Reading a binder interface on a DUF2867 protein from Leeia

The surface our binder covers is a broad, mostly greasy stretch of the target, a DUF2867 domain-containing protein from Leeia. Helices rich in aromatic and aliphatic side chains form much of it, with strands and loops alongside and a few arginines and histidines among them. Every structure and every effect on binding described here comes from computation, with none measured at the bench.

The target sequence, possibly one domain of the protein, is: MDRLYPERFPTEATLPARLLQQARYTDAWRLPLQQPALSPPALFLAVFGHRPGWLKGLFQLRNLLVRPFGLATSSRQQLDAQPDPAHCKVGDTLLGWTLYHLSEHELVIGRDNPHLDFRVVIRKQTSPTGTDALFATLCAPHNTAGRAYLRAILPFHRPGFRWLLARAVRAGRL

We start from this 64-residue minibinder: DEGLMALIFLPALLITIFFEIFFYRKYKKELKKKGKPLPKYKYKPSFDPFFGPFDFSDFEKALQ

The two are predicted to dock like this:
Amino acid sequence: MDRLYPERFPTEATLPARLLQQARYTDAWRLPLQQPALSPPALFLAVFGHRPGWLKGLFQLRNLLVRPFGLATSSRQQLDAQPDPAHCKVGDTLLGWTLYHLSEHELVIGRDNPHLDFRVVIRKQTSPTGTDALFATLCAPHNTAGRAYLRAILPFHRPGFRWLLARAVRAGRL
Amino acid sequence: DEGLMALIFLPALLITIFFEIFFYRKYKKELKKKGKPLPKYKYKPSFDPFFGPFDFSDFEKALQ
């Protein structure tokens, strides 16, 4: 049974105060863990580390479409890399995102860009009924271009984020 | 279900590509106007294309 519960963004998360003040978008989902011993990096990889083949194809399409515009890029193997959750440390790159904070119960990961900063927060919480995980996102645009980008992408991001969580739950990965 | 989500992710990718090209051309023009060299562009794909899989921080630094 798919049990995703909407939640308020955790303001107690280990984030710079400026990101909480500048945020134009937050979203958070709580779910019970069937594997309560999974570490926050393992939870991150359970959701984001199992890319469908069609998504890999979409990134190949992107590379083809941008080539005439001179966007020569090294194709990093970040999407194919499987980092070891037992050896993650702050400053590491996991699936293309920077790890900003890691503890036994919290992971904060994301990227700072000139137009927009984002974070994904994973928090574990134990109660008498079991262990839950909170998966939250935050986006803080810096300028009008960042706000325009966020406005354009949000109708796709919201269902996409929820779908990724639900997919991981259905697959029994967390 | 997977097929439906692929149809949702495709427009999101196209929007991301549009903004990637837009930002790249904007930085390229500004660097040329200031007579500064164009940094090597490093595409950093992530699983979630919605947050901006592109990184222009090296270009921003070069404009300073």
């Amino acid at each position: 049974m798919d049990r995703l519960y909407p939640e308020r963004f955790p303001t107690e998360a280990t984030l710079p105060a400026r990101l909480l003040q500048q945020a134009r978008y937050t979203d958070a989902w709580r779910l019970p863990l069937q594997q309560p011993a999974l570490s926050p990096p393992a939870l991150f990889l359970a959701v984001f580390g199992h890319r469908p083949g069609w998504l890999k194809g979409l990134f190949q399409l992107r590379n083809l479409l941008v080539r005439p515009f001179g966007l020569a890029t090294s194709s990093r193997q970040q999407l194919d890399a499987q980092p070891d959750p037992a050896h993650c440390k702050v400053g590491d790159t996991l699936l293309g995102w920077t790890l900003y904070h890691l503890s036994e119960h919290e992971l904060v990961i994301g990227r700072d860009n000139p137009h927009l900063d984002f974070r994904v927060v994973i928090r574990k919480q134990t109660s008498p009924t079991g262990t839950d995980a909170l998966f939250a996102t935050l986006c803080a645009p810096h300028n009008t271009a960042g706000r325009a980008y966020l406005r354009a992408i949000l109708p796709f991001h919201r269902p996409g984020f929820r779908w990724l969580l639900a997919r991981a739950v259905r697959a029994g990965r967390l | 279900d997977e097929g439906l989500m692929a149809l949702i992710f495709l427009p999101a990718l196209l929007i991301t590509i549009f903004f990637e090209i837009f930002f790249y051309r904007k930085y390229k023009k500004e660097l040329k106007k200031k007579g500064k060299p164009l940094p090597k562009y490093k595409y950093k794909p992530s699983f979630d294309p919605f947050f901006g899989p592109f990184d222009f921080s090296d270009f921003e630094k070069a404009l300073q």

The binder's long first helix lies along the target's W54, L58, F69, Y149 and F156, and its E20 forms a salt bridge with target R62. A binder loop, running from about Y41 to F56, reaches target W97, R111 and H157 before leading into a short second helix. Each design makes replacements in the incumbent, the best binder so far, and is compared with it. Because replacements come in groups, explanations for any one of them are inferences.

We begin with M5V/F47K/F50Y, which scores below the starting design. In the loop, F47 loses its hydrophobic contacts with target F48, L55 and L164 on becoming lysine, and Y50 gives up the phenylalanine's place against target I153, F156 and H157. The shorter V5 no longer reaches target W54. The binder settles differently, probably because the loop has lost nonpolar anchors.

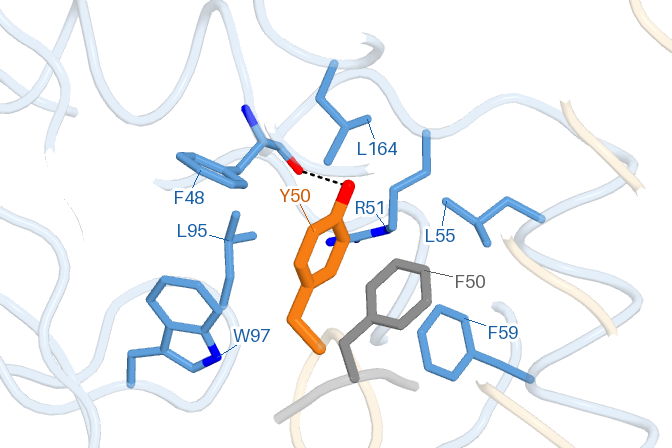
F50Y near target R51, F59 and L95, with the old binder laid onto the new pose; the old side chain is gray, the new one orange and target residues blue. Throughout, dashed lines are the polar contacts of just the one model drawn; the description keeps to bonds found in a majority of the models.

F50P/P53F is predicted to stabilize the complex. Proline at 50 keeps contact with target H157 while giving up I153 and F156. Phenylalanine at 53 retains the backbone hydrogen bond to target R111 and adds contacts with L116, F118 and Y149. The ring plausibly covers nonpolar surface that proline could not reach. This becomes the incumbent.

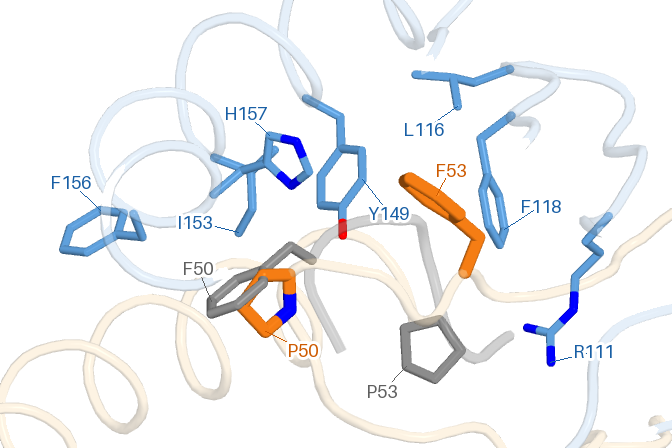
F50P/P53F among target R111, L116, F118, Y149 and H157.

With Y24R/D55W, the design scores below the incumbent. R24 still rests on target L71 and adds a hydrogen bond to the backbone of F69, while W55, like the aspartate before it, only skims target N113. The contacts offer no clear explanation, though the large ring finds little to cover.

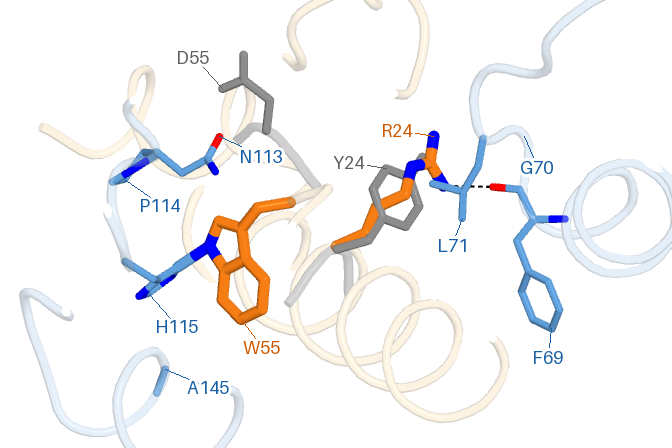
Y24R/D55W near target F69, L71 and N113, with the old binder laid onto the new pose.

F23L/S46D/F51L is predicted to destabilize the complex. D46 gains a salt bridge with target R111, and L51 keeps contact with target H157. But L23 only grazes target H115 and A145, where the helix's phenylalanine sat snugly, and binder Y27 loses its hydrogen bond to H115. The new charge pair apparently cannot make up the difference.

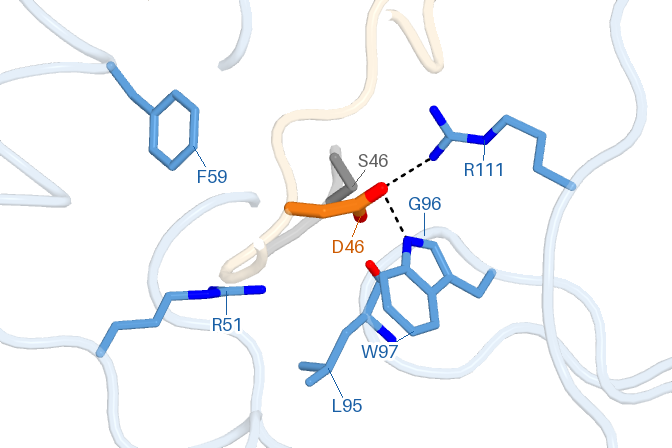
S46D beside target W97 and R111.

Next comes P11I/F54P/S57T, which scores above the incumbent. I11 touches target F156 as proline did, and should suit a helix better because it restores a backbone amide hydrogen. T57, in the second helix, gains contact with target P114. P54 actually surrenders a backbone hydrogen bond to target N113 and contact with Y149, so the benefit may lie partly in the binder's own shape. We carry all three forward.

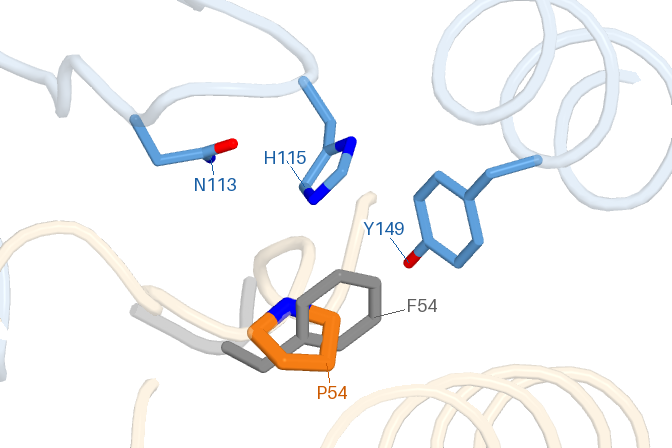
F54P near target N113, H115 and Y149.

I15N/I21V falls far below the incumbent. V21 still meets target F69, but N15 largely withdraws from the patch that isoleucine covered, target A152, I153 and F156. Setting a polar amide against these nonpolar side chains is the likelier cost, since it offers them little in exchange for shedding its water.

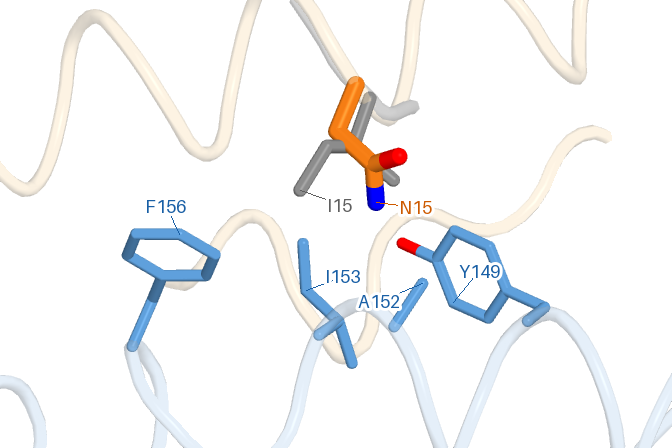
I15N facing target A152, I153 and F156.

For F51Y/F53R, the prediction is a strong destabilization. In the incumbent's model, F53 rests against target H115 and Y149, whereas arginine merely brushes D112 and N113. F51 makes only light contacts in that model, and Y51 makes none that persist. Adding a hydroxyl and a charge together seems to unseat this hydrophobic part of the loop.

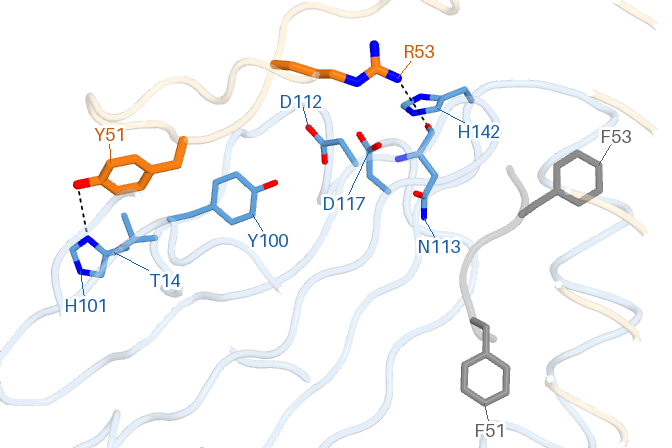
F51Y/F53R with target D112, N113, D117 and H142, the old binder laid onto the new pose.

F9A/F53V scores below the incumbent. Valine at 53 still finds nonpolar partners in target L116, F118 and Y149. Alanine at 9, however, keeps only target W54, where the phenylalanine also reached L55, G160 and L164. A methyl group probably leaves that space between target helices underfilled.

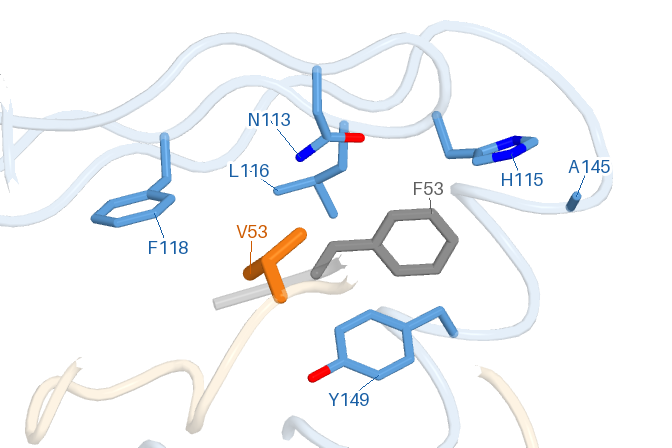
F53V near target L116, F118 and Y149.

Replacing two tyrosines, in Y27Q/Y41K, is predicted to destabilize the complex. Q27 loses the hydrogen bond to target H115, and K41 drifts free of the target, whereas the tyrosine lay on L71. Flexible polar side chains appear to be poor substitutes for these rings.

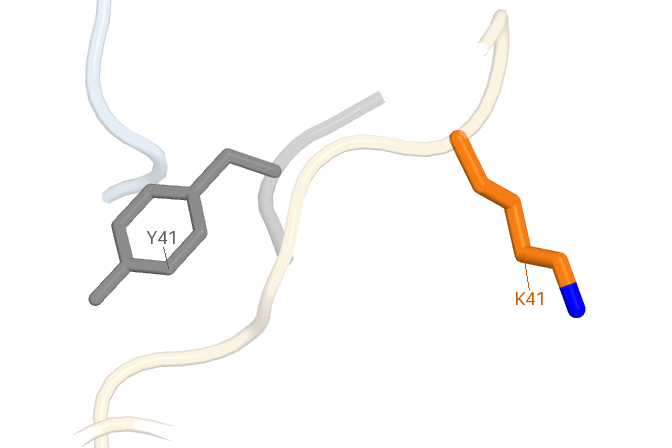
Y41K, with the old binder laid onto the new pose and no target residue close enough to draw.

Y27H/P50V scores below the incumbent. V50 preserves proline's contacts with target I153 and H157 and makes a backbone hydrogen bond to Y149. Histidine at 27, like glutamine, fails to keep the bond to target H115, which suggests that tyrosine's reach matters.

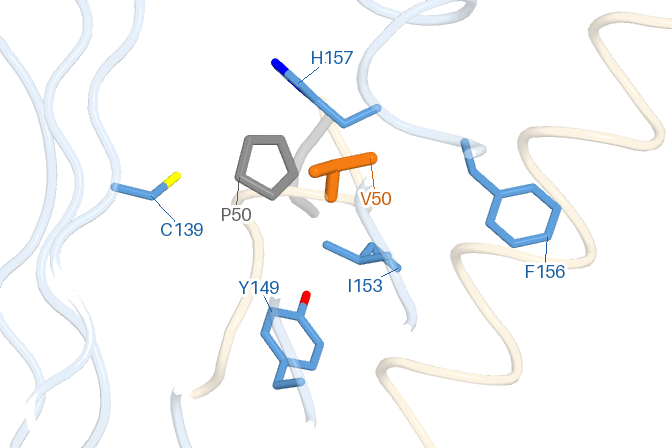
P50V beside target Y149, I153 and H157.

D48Y/G52D is predicted to stabilize the complex. The binder's aspartate at 48 touched target F48 and W97. Tyrosine keeps these, extends to H157, G160, F161 and L164, and hydrogen bonds to H157 and the backbone of F161. Such a pocket, largely nonpolar but with polar partners available, should suit a ring tipped with a hydroxyl. D52 meanwhile gains contact with target F59, and binder F51 settles against target W97 and T137. This design takes over as the incumbent.

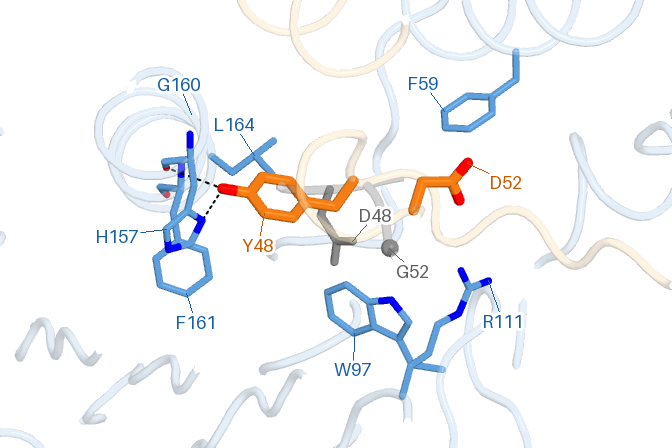
D48Y/G52D among target F59, W97, H157, F161 and L164.

Y41L/D52W scores far below it. L41 keeps target L71 but loses A72, and W52 gains no partner beyond target F59 despite its bulk. Binder Y27 also loses its bond to target H115. Tryptophan may crowd the loop, although these modest changes hardly account for so large a drop.

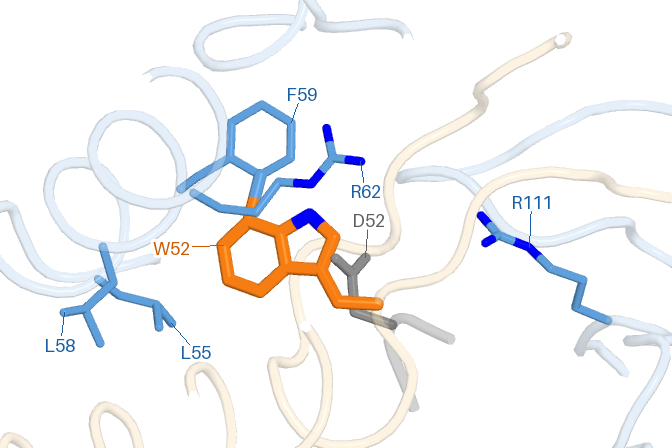
D52W near target L55, F59 and R62.

The swap I8L/L10I is predicted to destabilize the complex. L8 stays on target F156 but loses P159, and I10 slips to the edge of target L58. These side chains are isomers, so the position of the branch presumably affects how the helix fits.

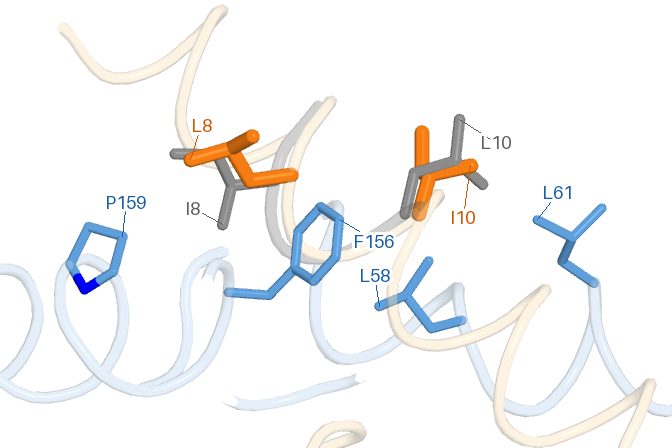
I8L/L10I near target L58, L61, F156 and P159.

E20P/Y43F ranks far below the incumbent. Proline removes the salt bridge to target R62 and the contact with L71, and it may distort the helix, where binder T16 loses its hydrogen bond to target Y149. F43 stays by target R62 but trades A72 and S74 for V66 and L71. Binder D52 now pairs with that arginine, without rescuing the design.

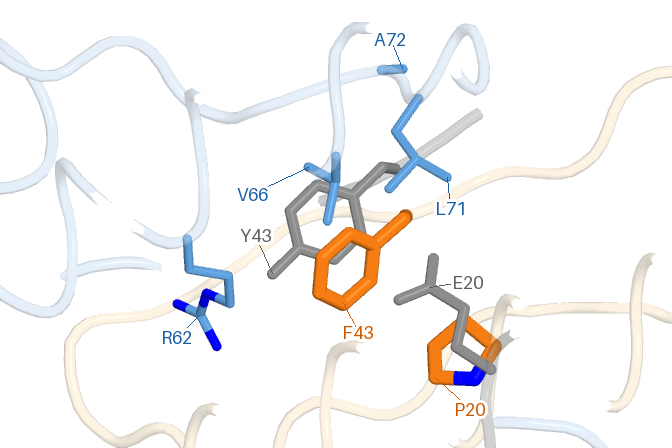
E20P/Y43F near target R62, V66, L71 and A72, with the old binder laid onto the new pose.

E20D/P49L scores below the incumbent. D20 retains both the salt bridge to target R62 and the contact with L71, while L49 adds target L58 to proline's L55 and F59. The cost is not evident at either site. It may lie along the helix, where binder T16 again loses its bond to target Y149.

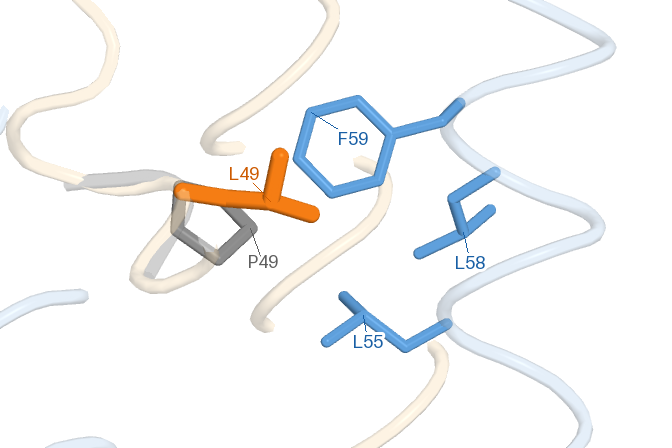
P49L against target L55, L58 and F59.

F19M/E20Q/P50A is predicted to destabilize the complex, and each replacement gives something up. M19 keeps target Y149 but loses A148. Q20 offers target R62 a neutral hydrogen bond in place of a salt bridge. A50 keeps target I153 but loses H157 and the backbone bond to Y149.

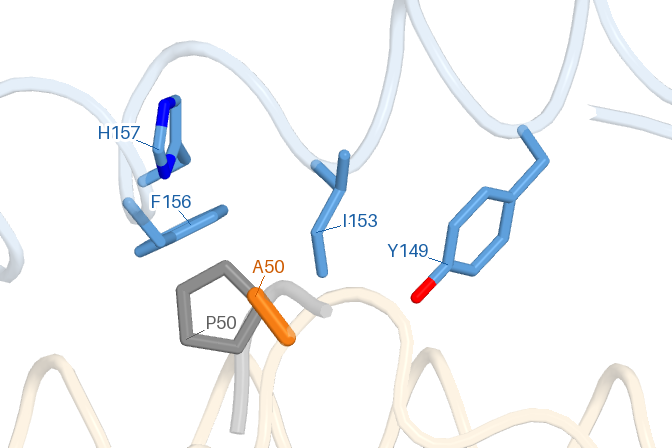
P50A near target Y149, I153, F156 and H157.

A12L/I17L/Y41R lands far below the incumbent. L12 adds target I153 to its contact with F156, and L17 keeps target V66 while exchanging R62 for L65. R41 leaves target L71 and scarcely reaches A72. Losing the tyrosine may hurt, and extra bulk at 12 may crowd the interface, but the contacts leave the size of the penalty unexplained.

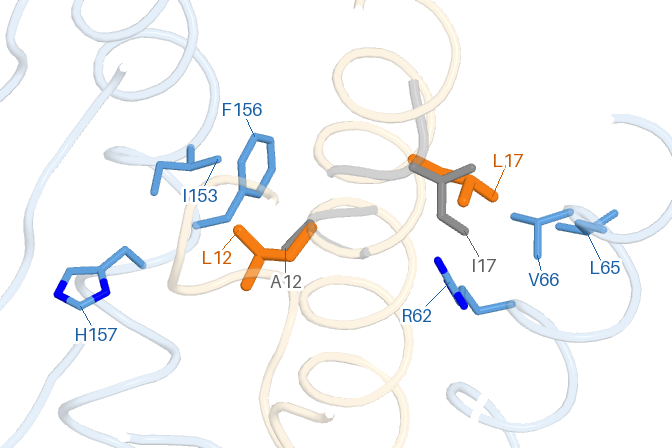
A12L/I17L among target R62, L65, V66, I153 and F156.

With F9H/I21V, the complex is predicted to be less stable. V21 again keeps target F69. H9 holds only target W54, losing G160, W163 and L164. Much like alanine, the more polar ring seems unable to fill phenylalanine's role here.

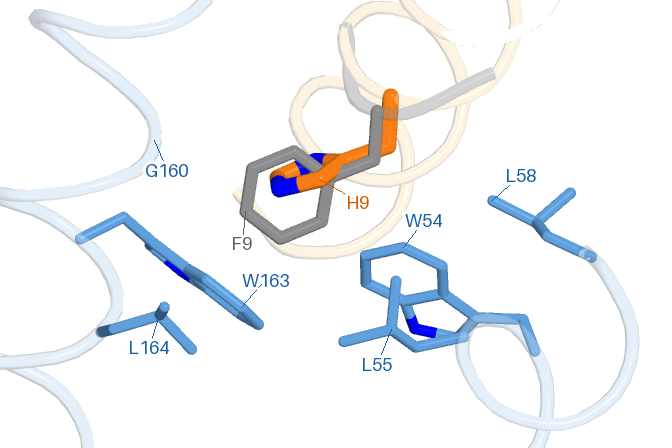
F9H near target W54, G160, W163 and L164.

F19H/Y48L scores below the incumbent. H19 stays on target Y149, trades A148 for A145 and gains a hydrogen bond to H115. L48 keeps only target L164 and loses all of tyrosine's hydrogen bonds, which suggests that hydrophobicity alone does not satisfy this pocket.

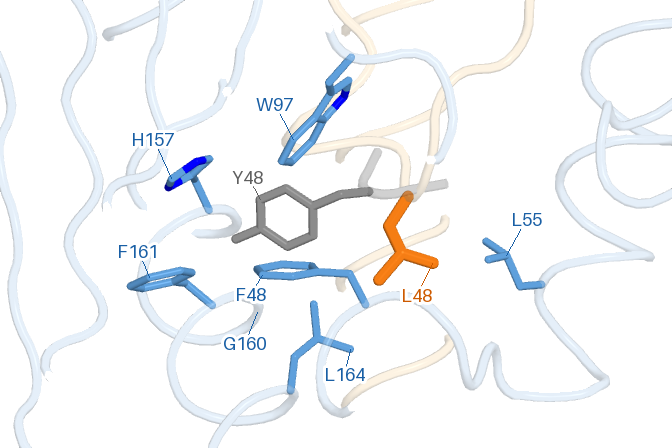
Y48L among target F48, W97, H157, F161 and L164.

The best design overall therefore carries P11I/D48Y/F50P/G52D/P53F/F54P/S57T. It scores far above the starting design, and its interface is modelled with confidence.

Its sequence is: DEGLMALIFLIALLITIFFEIFFYRKYKKELKKKGKPLPKYKYKPSFYPPFDFPDFTDFEKALQ

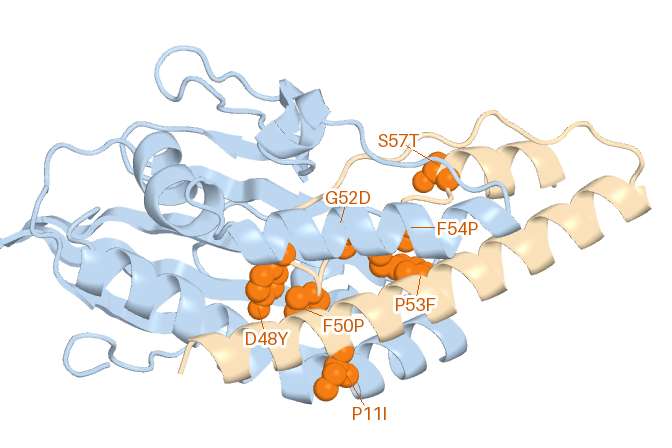
The whole final complex, with the target pale blue, the binder pale orange and side chains that differ from the start as orange spheres.

So what does this target want? Along the binder's first helix, the predictions favor nonpolar side chains of the right shape: F9 against target W54, W163 and L164, I15 against target A152, I153 and F156, and the rings of F19 and F23 over the target's A145 to Y149. Isoleucine at 11 accompanies a predicted gain. The favored polar contacts are binder E20 to target R62, T16 to target Y149, and Y27 to target H115.

In the binder's loop, the predictions favor tyrosine at 48, filling and hydrogen bonding within the pocket around target H157 and F161. They also favor phenylalanine at 51 by target W97 and F118, phenylalanine at 53 by target Y149, proline at 50, and tyrosine at 41 over target L71.

They argue against proline at 20, tryptophan at 52, polar replacements at 9, 15 or 53, and shrinking the aromatic anchors, though each was tested alongside other changes. An added salt bridge or hydrogen bond is not enough in itself, and the designs that score best keep the greasy surface covered.